Designing a minibinder for a bacterial MaoC-like protein

A lone tryptophan, set on a beta strand beside a largely hydrophobic helical surface, marks this site on a bacterial MaoC-like domain-containing protein.

Target: MADATLLTNAPVGAALPERTYGPITRTVLALFAGASGDHNPIHINIDFAKRAGMDDVFAHGMLSMAYLARYVQNFADASALRSWNVRFVAITPVNTSLICSATVASRDAGAVKLALRARTPDGVETLAGEAIISLEEAPGAPA

Starting 77-residue binder: MFSFDFLKLFSSLSFFGNGTFNFDLEDPKGKFLLDFAMAAADLVLEAEGEEISLEEFEELTKEFNEKAEEYEKKYER

The two are predicted to dock like this:
């Protein structure tokens, strides 16, 4: 369950607690290919990745995006999400973790804009963007 | 040809080349992709942690693919 108290009270410029996800192992990538249906061999087959010019396989972009969305859900229910605009900045290498972070970029009475980032432990930024979160949400009542 | 638009978009999202993933209340299709990716990632963590069997994992991935097919049919008409 999300702890919306942090967003309700956080001023512009505030950094929210960071979270780390992973490590993204080869087993994780194999399972995610199966679960998601994204069987692109660039994520699975080391020989294929090397022929394509990469050092190794790397994570599906949507796996890293899913971790960032899960991170935001520590602070807001999924129903509160009004918009999402996140750029893929760099690949996420296999066997690394992602450190997700957020700062409050702007706010008004009804919404907060979060500047979102993900980075590897060695400092490579992999995702960057924003999400707009409603502060007016009711708990997820059925419609 | 199932899922060319949905699964192709999903699988082509990468760190390179116009790699921005976005949606809002006026264009909510990306929300489904994000929720789907989050559910798939959750299932992976359960399988890696051995909280479910590989057989159960395979059954649940069939459900994920079926939901993706239903989503694509909904937005074709």
């Amino acid at each position: 369950m999300a702890d919306a108290t942090l967003l309700t009270n956080a001023p512009v410029g505030a950094a929210l607690p960071e979270r780390t996800y992973g490590p993204i192992t080869r087993t994780v990538l194999a399972l995610f290919a199966g679960a998601s249906g994204d069987h692109n061999p660039i994520h699975i087959n080391i020989d294929f990745a090397k022929r394509a010019g990469m050092d190794d396989v790397f994570a599906h972009g949507m796996l890293s995006m899913a971790y960032l969305a899960r991170y935001v859900q520590n602070f807001a229910d999924a129903s509160a999400l009004r918009s999402w605009n996140v750029r893929f900045v760099a690949i996420t290498p296999v066997n690394t973790s992602l450190i997700c972070s957020a700062t409050v970029a702007s706010r008004d009475a009804g919404a907060v804009k979060l500047a979102l980032r993900a980075r590897t432990p060695d400092g490579v930024e992999t995702l960057a963007g924003e999400a707009i979160i409603s502060l007016e949400e009711a708990p997820g009542a059925p419609a | 040809m199932f899922s060319f638009d949905f699964l192709k978009l999903f699988s082509s999202l990468s760190f390179f080349g116009n790699g921005t993933f976005n949606f809002d209340l006026e264009d909510p299709k990306g929300k489904f992709l994000l929720d789907f990716a989050m559910a798939a990632a959750d299932l992976v963590l359960e399988a890696e942690g051995e909280e479910i069997s590989l057989e159960e994992f395979e059954e649940l991935t069939k459900e994920f693919n079926e939901k993706a097919e239903e989503y694509e049919k909904k937005y074709e008409r």

All structures and substitution effects here are inferred from computer predictions, not measured. Names such as W84 always denote target residues, while binder residues go by position.

Do F to L at positions 21 and 23 and L to I at position 43 undermine the starting design? Both strand phenylalanines touch W84, with 21 also meeting M62 and M65, and 23 meeting L81. Position 43 grazes A35.

Prediction: Yes, they undermine it. Backbone hydrogen bonds survive and isoleucine meets A35, but the leucines reach fewer residues, probably underfilling the surface around W84.

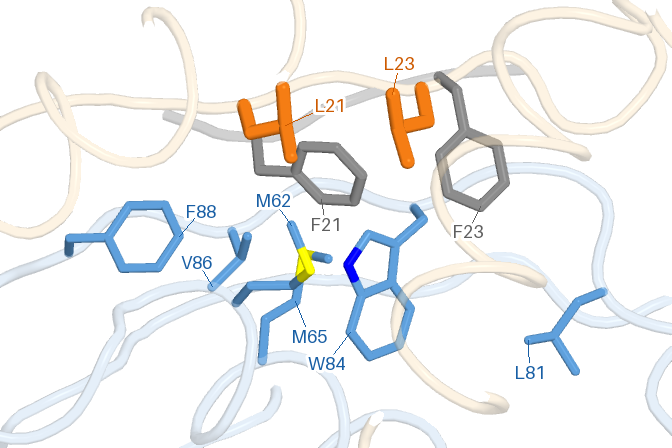
F to L at positions 21 and 23 near M65 and W84, with old side chains gray, new ones orange and target residues blue. The close-ups each come from a single predicted structure, whose polar contacts are dashed; the text follows the consensus of the predictions, so the two can differ.

Would F to V at position 10, F to S at position 15 and M to A at position 38 make binding worse or better? Position 10 contacts F32, S36, D38 and M62, 15 brushes I91, and 38 spans A66, A69, R70 and Q73.

Prediction: Neither. Packing thins at 10 and 38, perhaps offset by new contacts elsewhere with A78 and Y67.

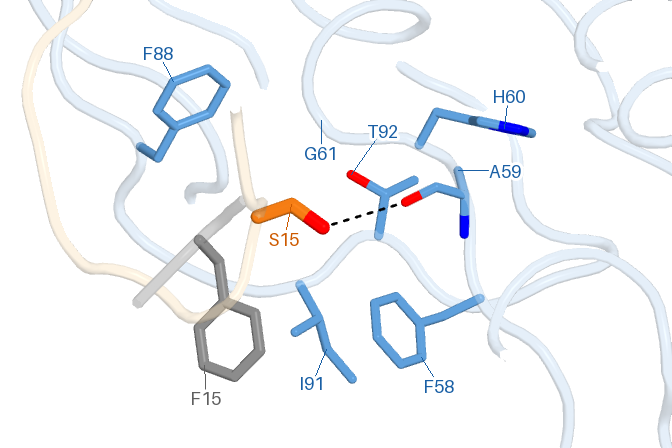
F to S at position 15, near F58 and I91.

What is the expected effect of F to Y at position 10, L to V at position 13 and A to V at position 37? All three helical residues touch M62.

Prediction: Greatly diminished binding. No reliable placement emerges, so contacts cannot identify the cause.

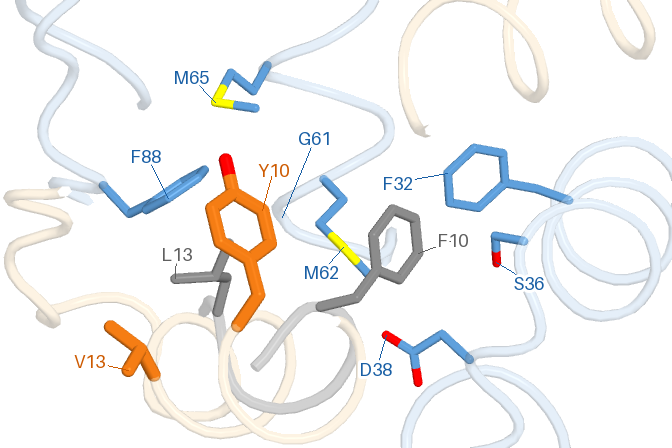
F to Y at position 10 and L to V at position 13, around M62.

Do S to V at position 14 and A to I at position 40 weaken the best design so far? The serine skims F88, and the alanine sits against F32, A35 and S36.

Prediction: Yes, they weaken it. Valine packs against G61 and F88, while isoleucine keeps alanine's partners, possibly crowding them.

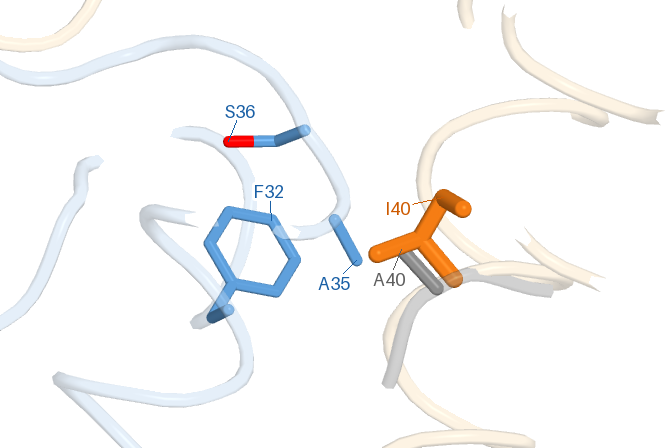
A to I at position 40, beside F32, A35 and S36.

Hypothetically, would F to T at position 36 and V to Y at position 44 hurt or help? On the binder's second helix, 36 meets S36, and 44 meets V28, L31 and F32.

Prediction: They hurt badly, leaving the binder's placement uncertain. Tyrosine may be too large for valine's hydrophobic niche.

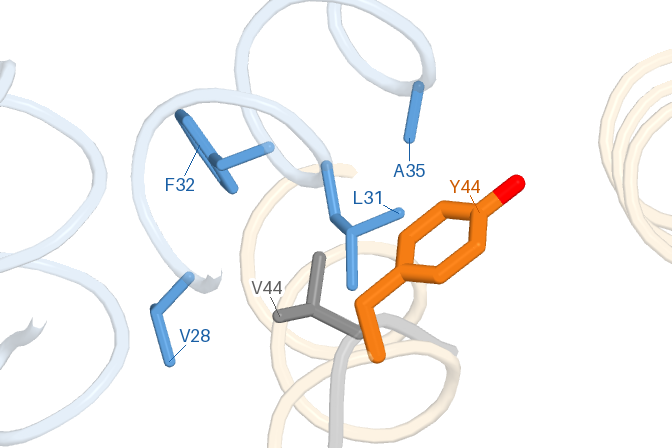
V to Y at position 44, near V28, L31 and F32.

What should we expect from S to A at position 11, T to P at position 20 and N to P at position 65? The originals lightly touch residues around D38, V86 and S36, respectively.

Prediction: Essentially no effect. Contacts stay faint or vanish, suggesting these side chains contribute little here.

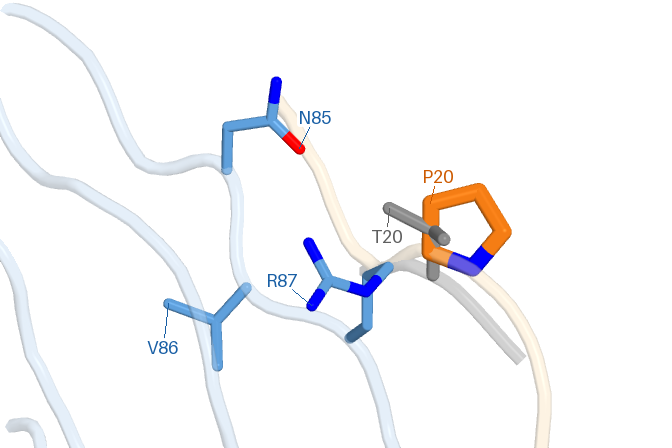
T to P at position 20, beside N85, V86 and R87.

Do M to A at position 38 and D to K at position 42 undermine the interface? The methionine lies along the helix bearing R70, with which the aspartate forms a salt bridge.

Prediction: No, the mutant keeps pace. Lysine rests against R70 without the salt bridge, and new contacts with A78 and Y67 may compensate.

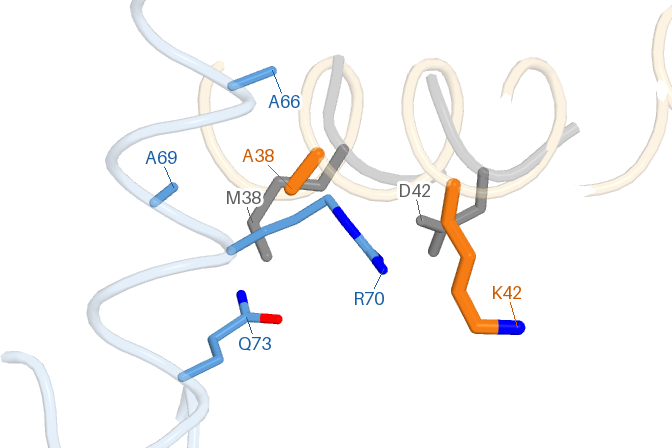
M to A at position 38 and D to K at position 42, near R70.

Would F to Y at position 23 and F to W at position 57 make a worse binder or a better one? Position 23 contacts L81 and W84, and 57, on the third helix, contacts L31 and A35.

Prediction: Far worse, with no dependable arrangement of the complex. A buried hydroxyl or an oversized ring could be responsible.

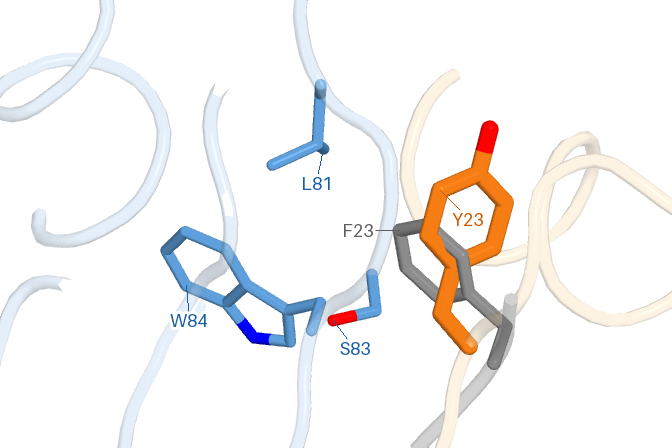
F to Y at position 23, near L81, S83 and W84.

How are F to A at position 10 and A to T at position 47 expected to affect binding? The phenylalanine lies between F32 and M62, and the alanine just reaches L31.

Prediction: Binding falls sharply, and the binder finds no convincing placement. Valine is tolerated at 10 in an earlier mutant, so alanine may be too small, or the threonine may be at fault.

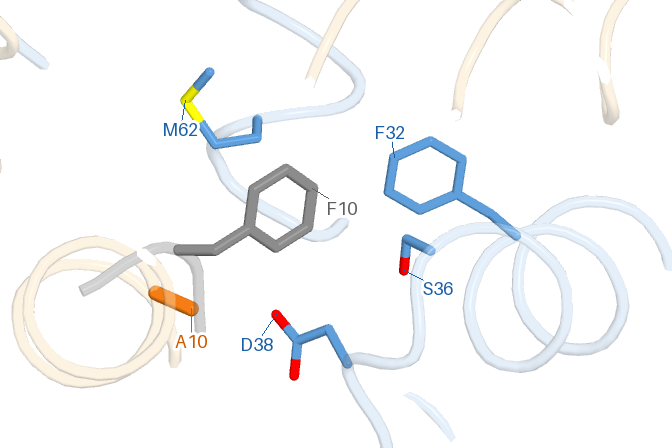
F to A at position 10, near F32, S36, D38 and M62.

Do F to I at position 21 and E to Q at position 48 set the design back? The ring touches M62, M65 and W84, and the glutamate hydrogen-bonds to T25.

Prediction: Yes. Isoleucine's packing shifts to F88, and glutamine trades the T25 bond for contact with V28. That bond also disappears in a neutral mutant, making the lost ring the likelier cause.

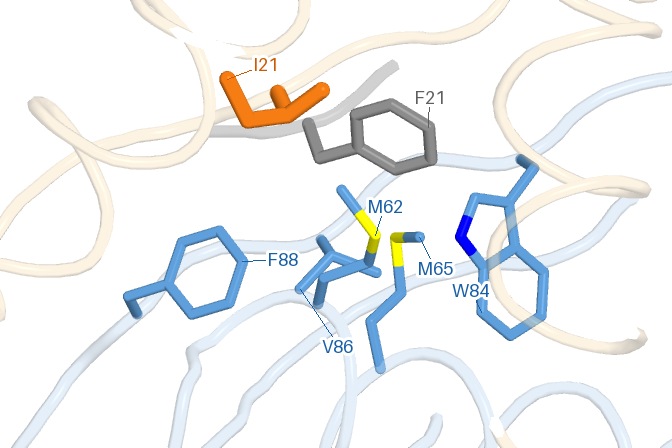
F to I at position 21, among M62, M65, W84 and F88.

Would S to H at position 11 and F to M at position 23 worsen or improve binding? The serine grazes D38 and N40, and the ring lies against L81 and W84.

Prediction: Worsen it. Histidine adds a hydrogen bond to the D38 backbone and methionine keeps the ring's partners, so the contacts do not explain the decline.

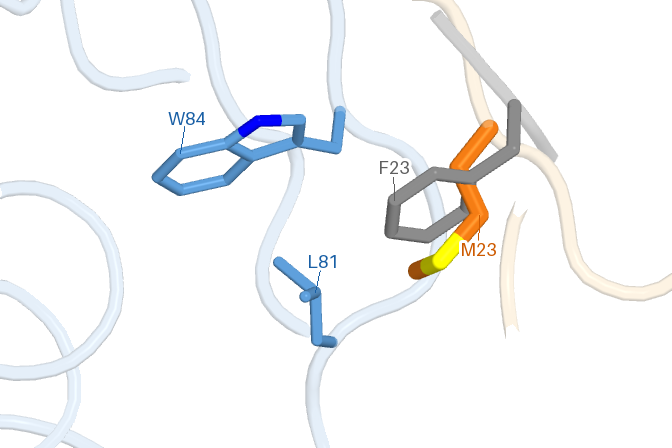
F to M at position 23, beside L81 and W84.

Briefly, what follows from F to W at position 15, G to L at position 19 and N to F at position 22? Position 15 brushes I91, 19 shares a backbone hydrogen bond with F88, and 22 touches N85.

Prediction: No appreciable change. Tryptophan settles against F58 and I91, perhaps balancing the lost F88 bond.

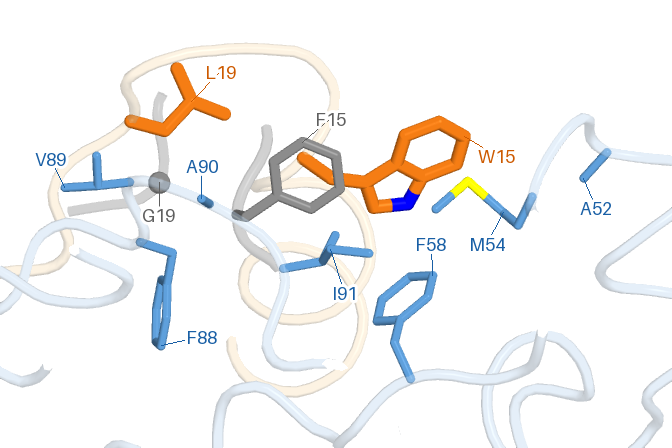
F to W at position 15 and G to L at position 19, near F58, F88 and I91.

Do S to F at position 14 and F to N at position 23 undercut the best design so far? The serine skims F88, while the phenylalanine covers L81 and W84.

Prediction: Yes, they undercut it. The new ring reaches G61, M62 and F88, but polar asparagine keeps only the backbone bond to W84, and its lost packing probably outweighs the gain.

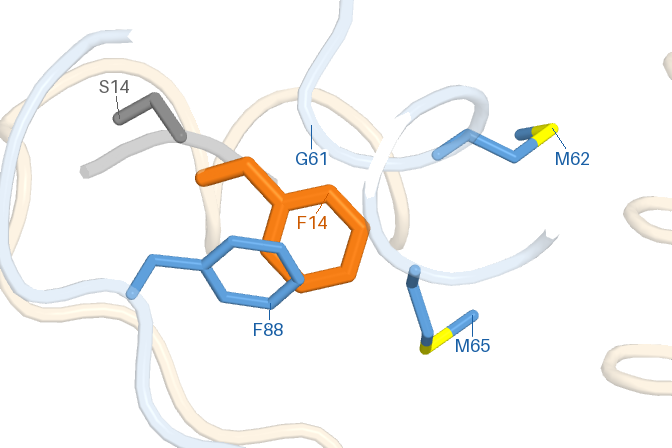
S to F at position 14, near G61, M62 and F88.

Would binding be worse or better with F to S at position 23 and F to T at position 36? The first ring meets L81 and W84, the second S36.

Prediction: Worse. Both side chains lose their packing, the likely cause. The binder still docks with threonine at 36, which points to tyrosine at 44 in the earlier pairing.

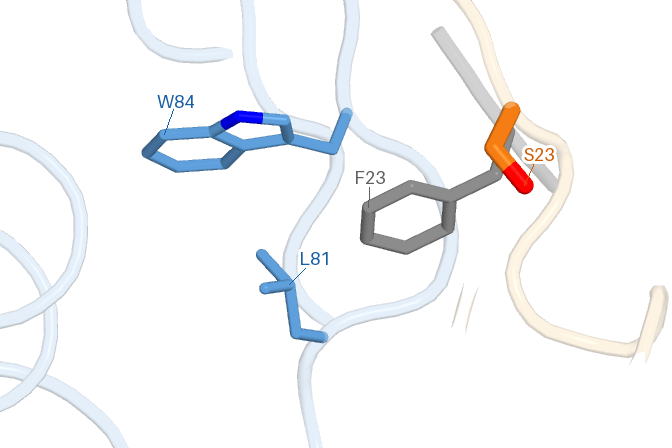
F to S at position 23, beside L81 and W84.

What effect is expected from F to V at position 23 and L to I at position 34? Both touch W84, with 23 also reaching L81, and 34 reaching M65 and A69.

Prediction: Diminished binding. Valine loses L81 and isoleucine loses A69, suggesting that shape matters here as well as hydrophobicity.

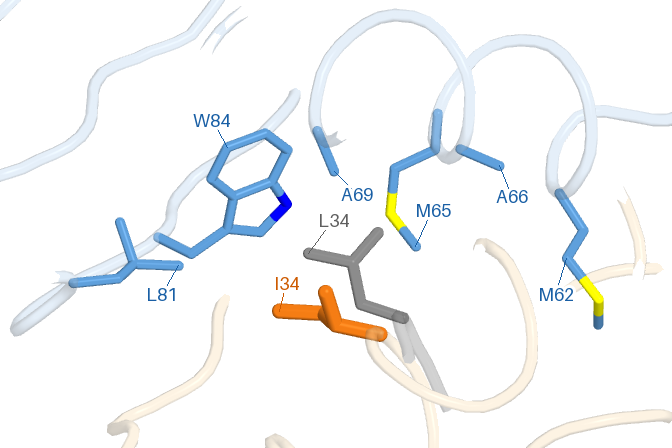
L to I at position 34, among M65, A69 and W84.

Do F to S at position 15, F to L at position 64 and A to K at position 68 undermine what already works? Loop position 15 brushes I91. On the third helix, 64 grazes A35 and 68 has no lasting contact.

Prediction: No, they build on it, and all three carry forward. The new residues hardly meet the target, but position 7 gains G37 and D38, and 10 gains G61. The benefit may be indirect, through how the binder sits.

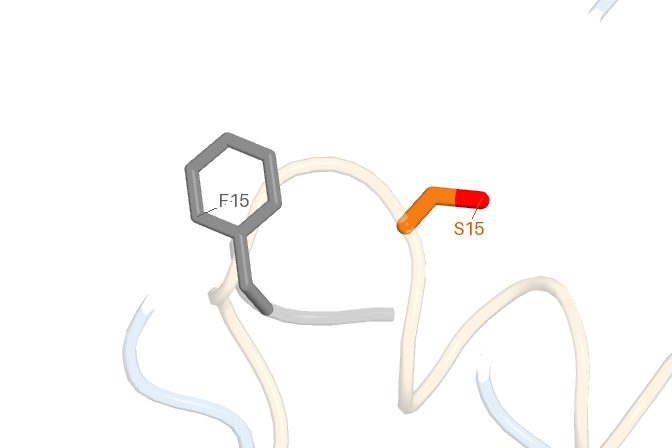
F to S at position 15, with no target residue near enough to draw.

Would S to V at position 14, L to N at position 45 and E to G at position 48 make this new design worse or better? The serine now rests on G61 and F88, 45 skims Y67, and 48 skims T25 and V28.

Prediction: Far worse. Asparagine meets Y67, but 14 and 48 lose touch with the target. Valine may fit poorly, and glycine may loosen the second helix.

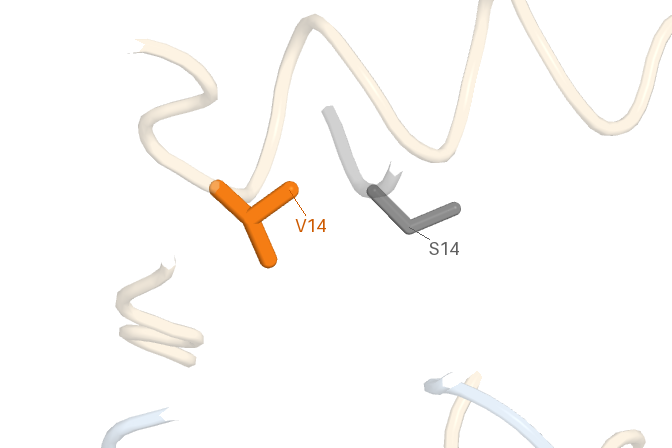
S to V at position 14, with no target residue near enough to draw.

What is the expected effect of N to T at position 22 and L to N at position 45? The strand asparagine touches N85, and the leucine just reaches Y67.

Prediction: Enhanced binding, and both carry forward. Threonine hydrogen-bonds to the W84 backbone, asparagine bonds to Y67, and position 48 regains its T25 bond. These polar contacts plausibly help, though neither substitution is tested alone.

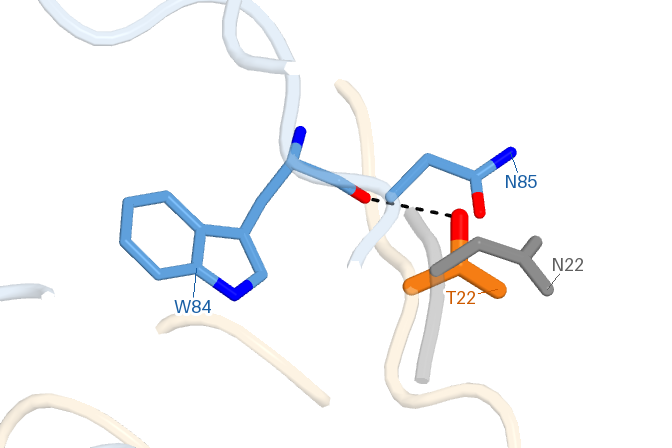
N to T at position 22, beside W84 and N85.

The best design overall, predicted to be far better than the start, carries S at position 15, T at 22, N at 45, L at 64 and K at 68: MFSFDFLKLFSSLSSFGNGTFTFDLEDPKGKFLLDFAMAAADLVNEAEGEEISLEEFEELTKELNEKKEEYEKKYER

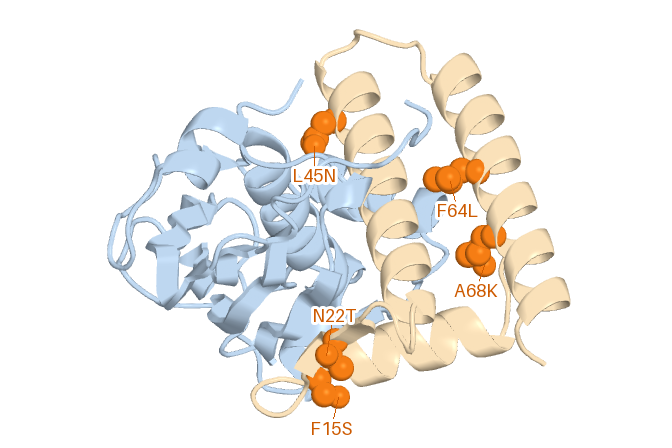
The final complex, with the target pale blue, the binder pale orange and changed side chains as orange spheres.

What does this target want? The predictions favor a binder strand and flanking loops that pair with the backbone of R82, W84, V86 and F88, with phenylalanines at 21 and 23 and leucine at 34 gathered around W84. Every mutant replacing one of those three fares worse, though always alongside other substitutions. Against the target's helices, they favor hydrophobic residues at 10 and 57, small ones at 37 and 40, and compact valine at 44. Hydrogen-bonding side chains suit 22, 45 and 48, while methionine at 38 and the R70 salt bridge appear dispensable.

The predictions argue against tyrosine at 10, 23 or 44, alanine at 10, valine at 14 and glycine at 48, and against giving up aromatic packing around W84 for extra contacts elsewhere.